Engineer: The target is zebrafish WD repeat domain-containing protein 83 (wdr83): MAFPQPRPQAPQLPQHLWRTVDCQQGAVRAVRFNADGNYLLTCGSDKSLKLWSVSRGTLLKTYSGHGYEVLDADGSYDNSQLCSCSSDKTVILWDVASGQVTRKLRGHAGKVNCVQFNEEATVMLSGSIDGTVRCWDTRSRRMEPIQILDESQDGISSLKVSEHELLTGSVDGRVRRYDLRMGQLQVDYIGSPITCVCFSRDGQCTLSSSLDSTVRLLDKSTGEMLGEYSGHVNKGYKLDCCLTDKDTHVLSCSEDGHVYYWDLVEGSLTLKLPVGKAVVQSLSFHPTEPRLLTSMEGRVQVWGAEPEDAAENES

The starting nanobody is: QVQLVETGGGLVQPGGSLRLSCTASGFTFSEYWMNWVRQAPGKGLEWLSGISYSGGSTSYADSVKGRFTISRDNAKNTLYLQMNSLQPDDTAVYFCARSEFYGDSHLGYFDYWGQGTQVTVSS

Computed backbone of the complex, before any changes:
């Protein structure tokens, strides 16, 4: 007779503070891991973009060139380039090593809320309160977009690129998914202004956050709602949401100073992580490890699944 | 300098209609959400309606749904509130208010307010 064995414990969630970085950039509007998760980007209300080492928490470079707040940024897969977008209505392509502006792209008629490279870094995609998504060729000297997507009836708040698909969230309460190769568009009506969108890691689901303080998980192919997550506060800020590295939990920023974790399948609250006493504006989850970045006011914090020994210890 | 100026208030009979306007200056109107808020005599502030940058999202308090319509004309820097089926308890000072990026209902999100226009509903 064999005794029942307990199930293996689920992977631990990032809940242990490893590092606090005072960025000295005013409010940090967005925080992003680079593609390999070894670096992080901070988008400052002081008009600066900064690149940091995640493991050491040290500043590596400051990128100056925007005329107003930096609202989002992304790093290319090979760590050679950055892109950023700003309230100055521009998108900037940067050379990482030199810190120089490679291109400053104009054309949006309003603040640019979001920007991302495609996987090959041959294209940058930007979304603006002017209701357009613009596609820019990173290798061409042309200053005009190669494509403009104007289906949205109001501003774009968030976009994500995965393979040949573009996912956008709009203030008009709709999540749109474009098949960039086939030219097809699917629209999911949420009914409240969208603040953030992302794909699940397995590519089968989309996640959206909206100003009704609700995060929703949808089946990508059918549009069926698979999960609905609430209890946090998202009523007046463009807050981030995401999935964990293994698609086990849904996360959201909150105006109450916490990051909320829900079990993806059961929808139950697993963890309410106290970040501080102000709005948690942005978060980013590590591509492959249970590690989280949060921004609150001018501070970025790095969270891990286990308590970190002193930074210089080797195990 | 940011200015918001409401016009179009006045006296109206119960069941009547009125259209309020709010003219904006000193900022790029299309870059902001706009809102209507009212204050009845002896009462606190009540958010009524909000509208996104180009009008793709609108929202209404339950007390005015179906009777009031918010709209904006970004070419004229003007916010509107069409008020139908007015009742005596709609008597209030009506304000327009600006917000950067918010949905509905939270008065602390509004950074600039107009001086207000009086609406009086009585027989």
């Amino acid at each position: 007779m064999a005794f029942p064995q307990p199930r293996p414990q689920a992977p631990q969630l990032p809940q242990h503070l490893w590092r606090t970085v005072d960025c000295q950039q005013g409010a940090v509007r967005a925080v992003r891991f680079n593609a390999d998760g070894n670096y992080l980007l901070t988008c400052g209300s002081d008009k600066s973009l900064k690149l940091w080492s995640v493991s050491r928490g040290t500043l590596l470079k400051t990128y100056s060139g925007h005329g107003y707040e930096v609202l989002d940024a992304d790093g290319s897969y090979d760590n050679s380039q950055l892109c950023s977008c700003s309230s100055d209505k521009t998108v900037i392509l940067w050379d990482v090593a030199s810190g120089q502006v490679t291109r400053k792209l104009r054309g949006h008629a309003g603040k640019v809320n979001c920007v991302q490279f495609n996987e090959e870094a041959t294209v940058m995609l930007s979304g603006s309160i002017d209701g357009t998504v613009r596609c820019w060729d990173t290798r061409s000297r042309r200053m005009e977009p190669i494509q403009i997507l104007d289906e949205s009836q109001d501003g774009i708040s968030s976009l994500k690129v995965s393979e040949h698909e573009l996912l956008t969230g709009s203030v008009d309460g709709r999540v749109r998914r474009y098949d960039l190769r086939m030219g097809q568009l699917q629209v999911d009506y949420i009914g409240s202004p969208i603040t953030c969108v992302c794909f699940s890691r397995d590519g089968q689901c989309t996640l959206s956050s909206s100003l009704d303080s609700t995060v929703r998980l949808l089946d990508k192919s059918t549009g069926e709602m698979l999960g609905e997550y609430s209890g946090h506060v998202n009523k007046g800020y463009k807050l981030d949401c995401c999935l964990t590295d293994k698609d086990t939990h849904v996360l959201s920023c909150s105006e109450d100073g916490h990051v909320y974790y829900w079990d993806l399948v059961e929808g139950s609250l697993t963890l309410k992580l106290p970040v501080g006493k102000a709005v948690v504006q942005s978060l980013s989850f590590h591509p492959t490890e249970p590690r989280l970045l949060t921004s609150m006011e001018g501070r970025v914090q790095v969270w891990g699944a286990e308590p970190e020994d002193a930074a210089e210890n080797e195990s | 300098q940011v200015q918001l100026v409401e016009t179009g208030g006045g006296l109206v009979q119960p069941g009547g209609s009125l259209r309020l306007s709010c003219t904006a200056s000193g900022f790029t109107f299309s870059e902001y959400w706009m809102n209507w808020v009212r204050q009845a005599p002896g009462k606190g502030l009540e958010w009524l309606s909000g509208i996104s940058y180009s009008g793709g999202s609108t929202s209404y308090a339950d007390s005015v749904k179906g009777r009031f319509t918010i709209s904006r004309d970004n070419a004229k820097n003007t916010l509107y509130l069409q008020m139908n089926s007015l009742q005596p308890d709609d008597t209030a000072v009506y304000f327009c208010a600006r917000s950067e990026f918010y949905g509905d209902s939270h008065l602390g999100y509004f950074d600039y307010w107009g001086q207000g226009t009086q609406v009086t509903v009585s027989s």

Where do they meet?

Analyst: Numbering each chain sequentially, the binder's CDR1 and CDR2 lie against target I129, V171 and P193, with CDR2 hydrogen-bonding to target D154. CDR3 reaches the target loop from K235 to K238. All structures and binding changes here are computed, not measured.

Engineer: Would ordering Y53S, G56S and S57Y together give me a better binder?

Analyst: No, a far worse one is predicted, so the start remains the parent sequence, the best so far. Binder S53 and S56 hydrogen-bond to target D154 and binder Y57 meets target P193, but the ring covering target I129 and V171 is gone and the pose shifts. No single replacement can be blamed.

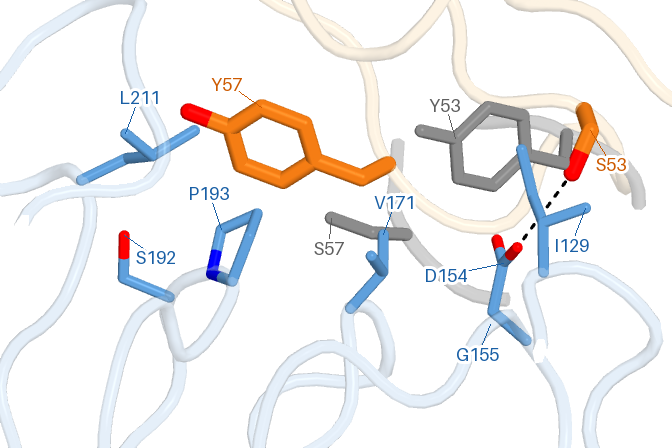
Y53S and S57Y near target I129, D154, V171 and P193, with old side chains gray, new ones orange and target residues blue. Here and below, any dashes link polar atoms that lie close in one sampled model; only those that persist from model to model count as bonds in the text.

Engineer: What consequence do Y53M and Y109H have for binding?

Analyst: Predicted binding becomes far weaker, so both are dropped. Binder Y53 rests on target I129, D154 and V171, while binder Y109 lines target K235 to Y237 and hydrogen-bonds to E255. The variant cannot be placed reliably, leaving no new contacts to interpret.

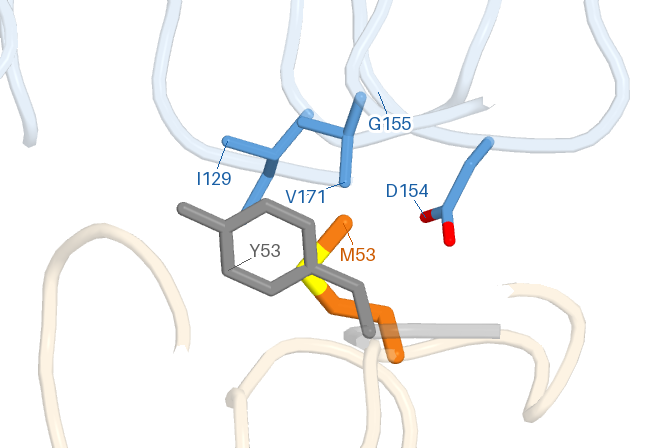
Y53M beside target I129, D154 and V171.

Engineer: How would you classify the effect of E31T, E100D and F101W?

Analyst: Decreased binding is predicted, and the parent sequence stays. Binder D100 gains a salt bridge to target K111, but T31 gives up one to target K89. The ring at binder 101 leaves target T195, Y237 and K238 for L71, N113 and I129. The losses may outweigh the gains.

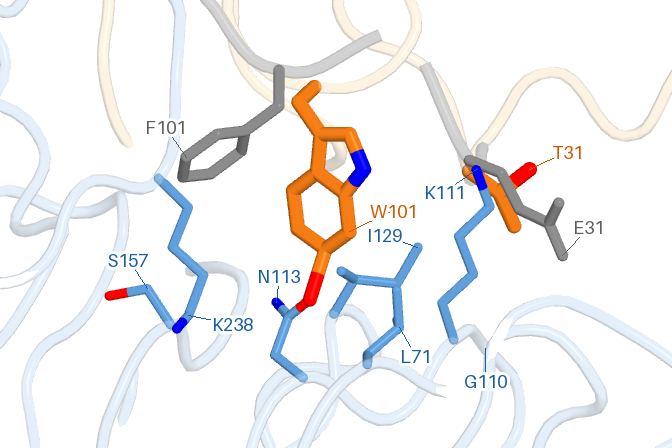
F101W and E31T among target L71, N113 and I129.

Engineer: Would S54G with G56S give me a better binder?

Analyst: No, an equivalent one in the model, so the pair is not kept. Binder S56 adds a hydrogen bond to target D154, while G54 loses the serine's bonds to target Q153 and D154, retaining a backbone bond. These changes may cancel.

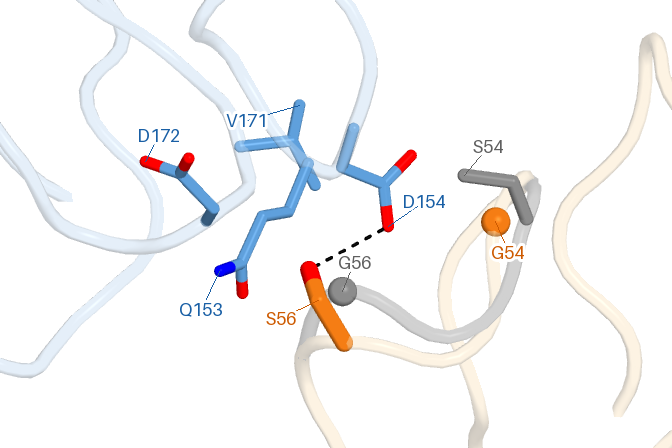
G56S and S54G beside target Q153, D154 and D172.

Engineer: What does G56S do alone?

Analyst: Predicted binding becomes stronger, and this becomes the parent sequence. Glycine offers target D154 only a backbone hydrogen bond. Serine offers a hydroxyl, a good partner for a carboxylate, and nestles against target D154 and D172, which probably explains the gain.

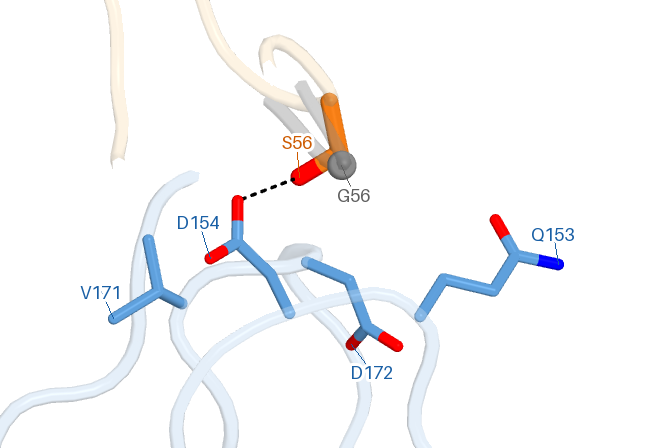
G56S beside target D154 and D172.

Engineer: Classify the combination of E31T, Y53S, S54G, S57Y and F101W.

Analyst: Predicted binding is increased, and all five enter the parent sequence. Binder T31 trades the salt bridge with target K89 for wider packing across A109, G110, I129 and D130. Binder S53 hydrogen-bonds to target D154, as do the backbones of binder 54 to 56. Binder Y57 lies on target P193, and W101 moves from target Y237 to V171 and K238.

Smaller side chains may let CDR2 close around the aspartate. Each replacement also appears in an earlier round that brings no gain, so context seems to matter.

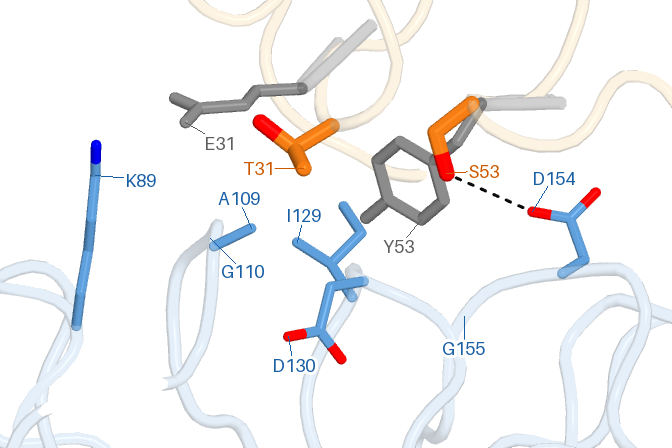
E31T and Y53S near target K89, A109, I129 and D154.

Engineer: Would ordering D104E with L107E improve on that?

Analyst: No, an equivalent binder is expected, and neither is kept. Binder 104 only grazes target K235 either way, and 107 loses its faint contact with target Y237. Neither glutamate forms a salt bridge.

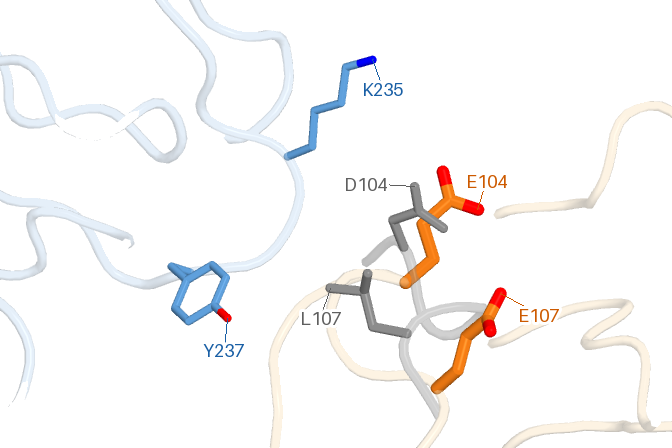
D104E and L107E near target K235 and Y237.

Engineer: What consequence does W101Y have?

Analyst: Essentially none is predicted, so the parent sequence stands. Tryptophan touches target V171 and K238, whereas tyrosine leans on target R29 and hydrogen-bonds to it, apparently an even exchange.

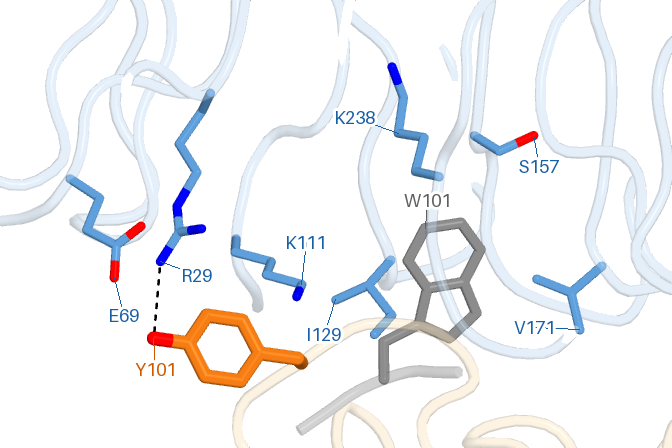
W101Y among target R29, V171 and K238.

Engineer: How would you classify T28F?

Analyst: Computed binding is decreased, and the replacement is dropped. Both side chains merely brush target K89 and A109, so local contacts do not explain it. Elsewhere, binder E100 approaches target E69, a possible repulsion.

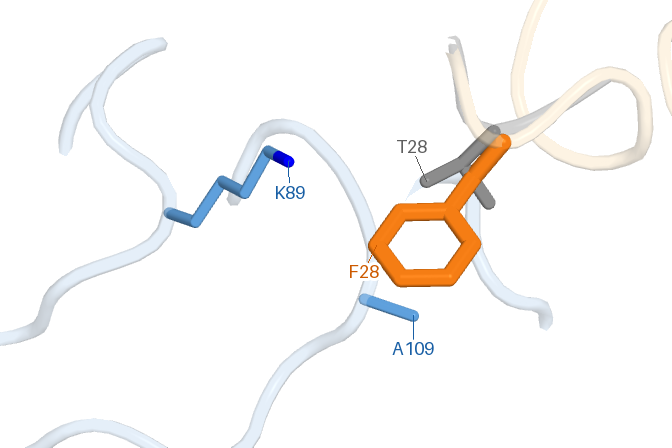
T28F near target K89 and A109.

Engineer: Would W33A give me a better binder?

Analyst: No, a comparable one is predicted, and W33 stays. Alanine loses the ring's contact with target V171, which suggests that contact contributes little here.

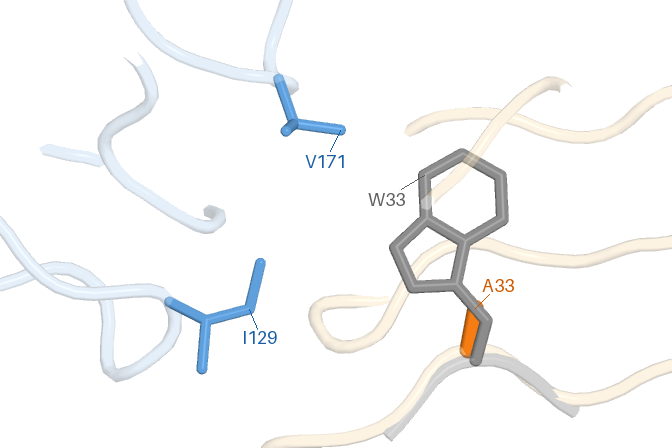
W33A near target I129 and V171.

Engineer: What happens to binding with W101D and D104Y?

Analyst: It becomes stronger in the model, and both join the parent sequence. Binder 101 exchanges packing against target V171 and K238 for a salt bridge with K111. Binder 104, previously just skimming target K235, now rests on G236. An acid may be more useful facing target K111, but this round cannot separate the two replacements.

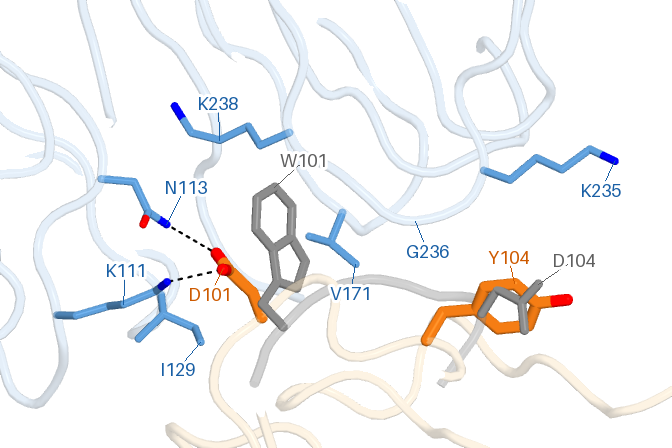
W101D and D104Y near target K111, K235 and G236.

Engineer: Classify Y102E, G103W and S105M together.

Analyst: Predicted binding is about unchanged, so none is kept. The pose shifts, and binder 102 leaves target T195, L211, Y237 and K238 to pair with K111. Binder W103 covers the vacated patch, where glycine made no lasting contact, so one ring plausibly substitutes for another. Binder 105 stays unengaged.

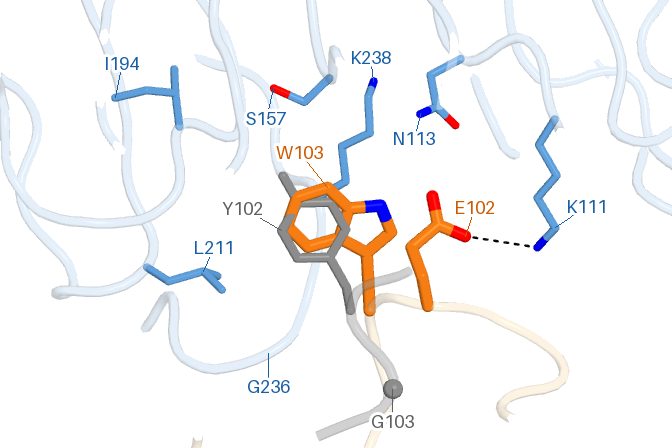
Y102E and G103W among target K111, L211 and K238.

Engineer: Would ordering S56T, Y102E and S105M get me a better binder?

Analyst: No, the prediction is an equivalent one, and the parent sequence holds. Binder T56 preserves serine's bonds to target D154, and M105 finds no partner. Binder E102 leaves tyrosine's patch for a salt bridge with target R29, though near the like charge of E69. Binder Y104 picks up target Y237 and K238, perhaps compensating.

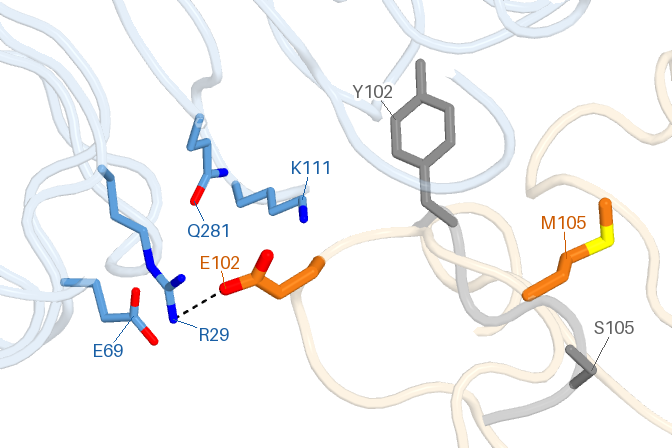
Y102E and S105M, with the old binder laid onto the new pose and target R29, E69 and K111 drawn.

Engineer: What consequence does G55N have?

Analyst: Modelled binding is much the same, and glycine stays. Asparagine loses the backbone hydrogen bond to target D154, but the neighbouring CDR2 bonds may suffice.

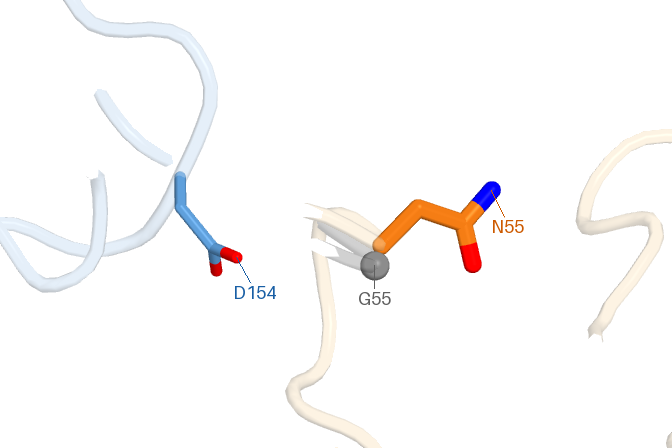
G55N beside target D154.

Engineer: How do you classify G103W with S105M?

Analyst: About unchanged in predicted binding, so neither is adopted. Neither original residue holds a steady contact, nor does M105. Binder W103 spreads over target S157, V171, T195, L211, Y237 and K238, while the pose shifts and binder Y102 meets target K111 and N113. The new ring seems mostly to take over surface already covered.

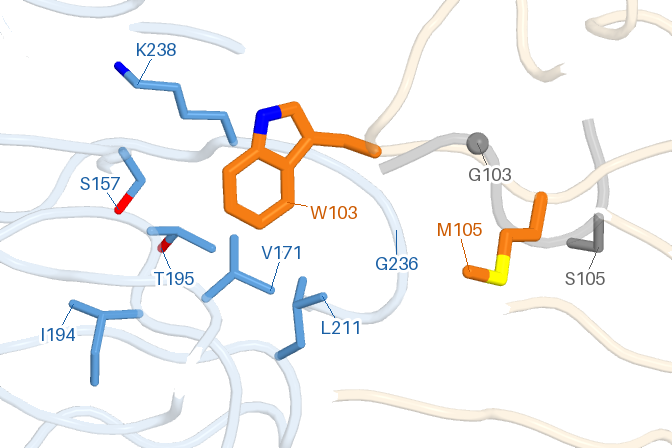
G103W and S105M, with target V171, T195, L211 and K238 drawn.

Engineer: Which design is best overall?

Analyst: The one carrying E31T, Y53S, S54G, G56S, S57Y, F101D and D104Y. It has a confidently modelled interface and is predicted to bind far better than the start: QVQLVETGGGLVQPGGSLRLSCTASGFTFSTYWMNWVRQAPGKGLEWLSGISSGGSYTSYADSVKGRFTISRDNAKNTLYLQMNSLQPDDTAVYFCARSEDYGYSHLGYFDYWGQGTQVTVSS

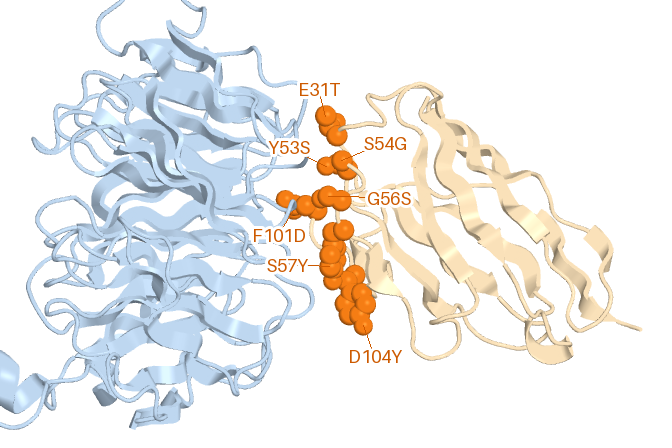
The final complex, with the target pale blue, the binder pale orange and side chains that differ from the start as orange spheres.

Engineer: What does this target want from a binder?

Analyst: The predictions favor small residues at binder 52 to 56, surrounding target D154 with hydroxyl and backbone hydrogen bonds. Serine at 56 is the only gain shown in isolation. In combination, they favor binder T31 against target A109 and G110, binder Y57 on target P193, an acid at binder 101 facing target K111, and binder Y104 on target G236. The target patch around T195, L211 and Y237 accommodates an aromatic ring from binder 102 or 103, with no predicted benefit from having both.

They argue against phenylalanine at binder 28 and against Y53M with Y109H, and show no reward for acids that reach no partner. Replacements are best judged together, since Y53S and S57Y appear in both a large predicted loss and a gain.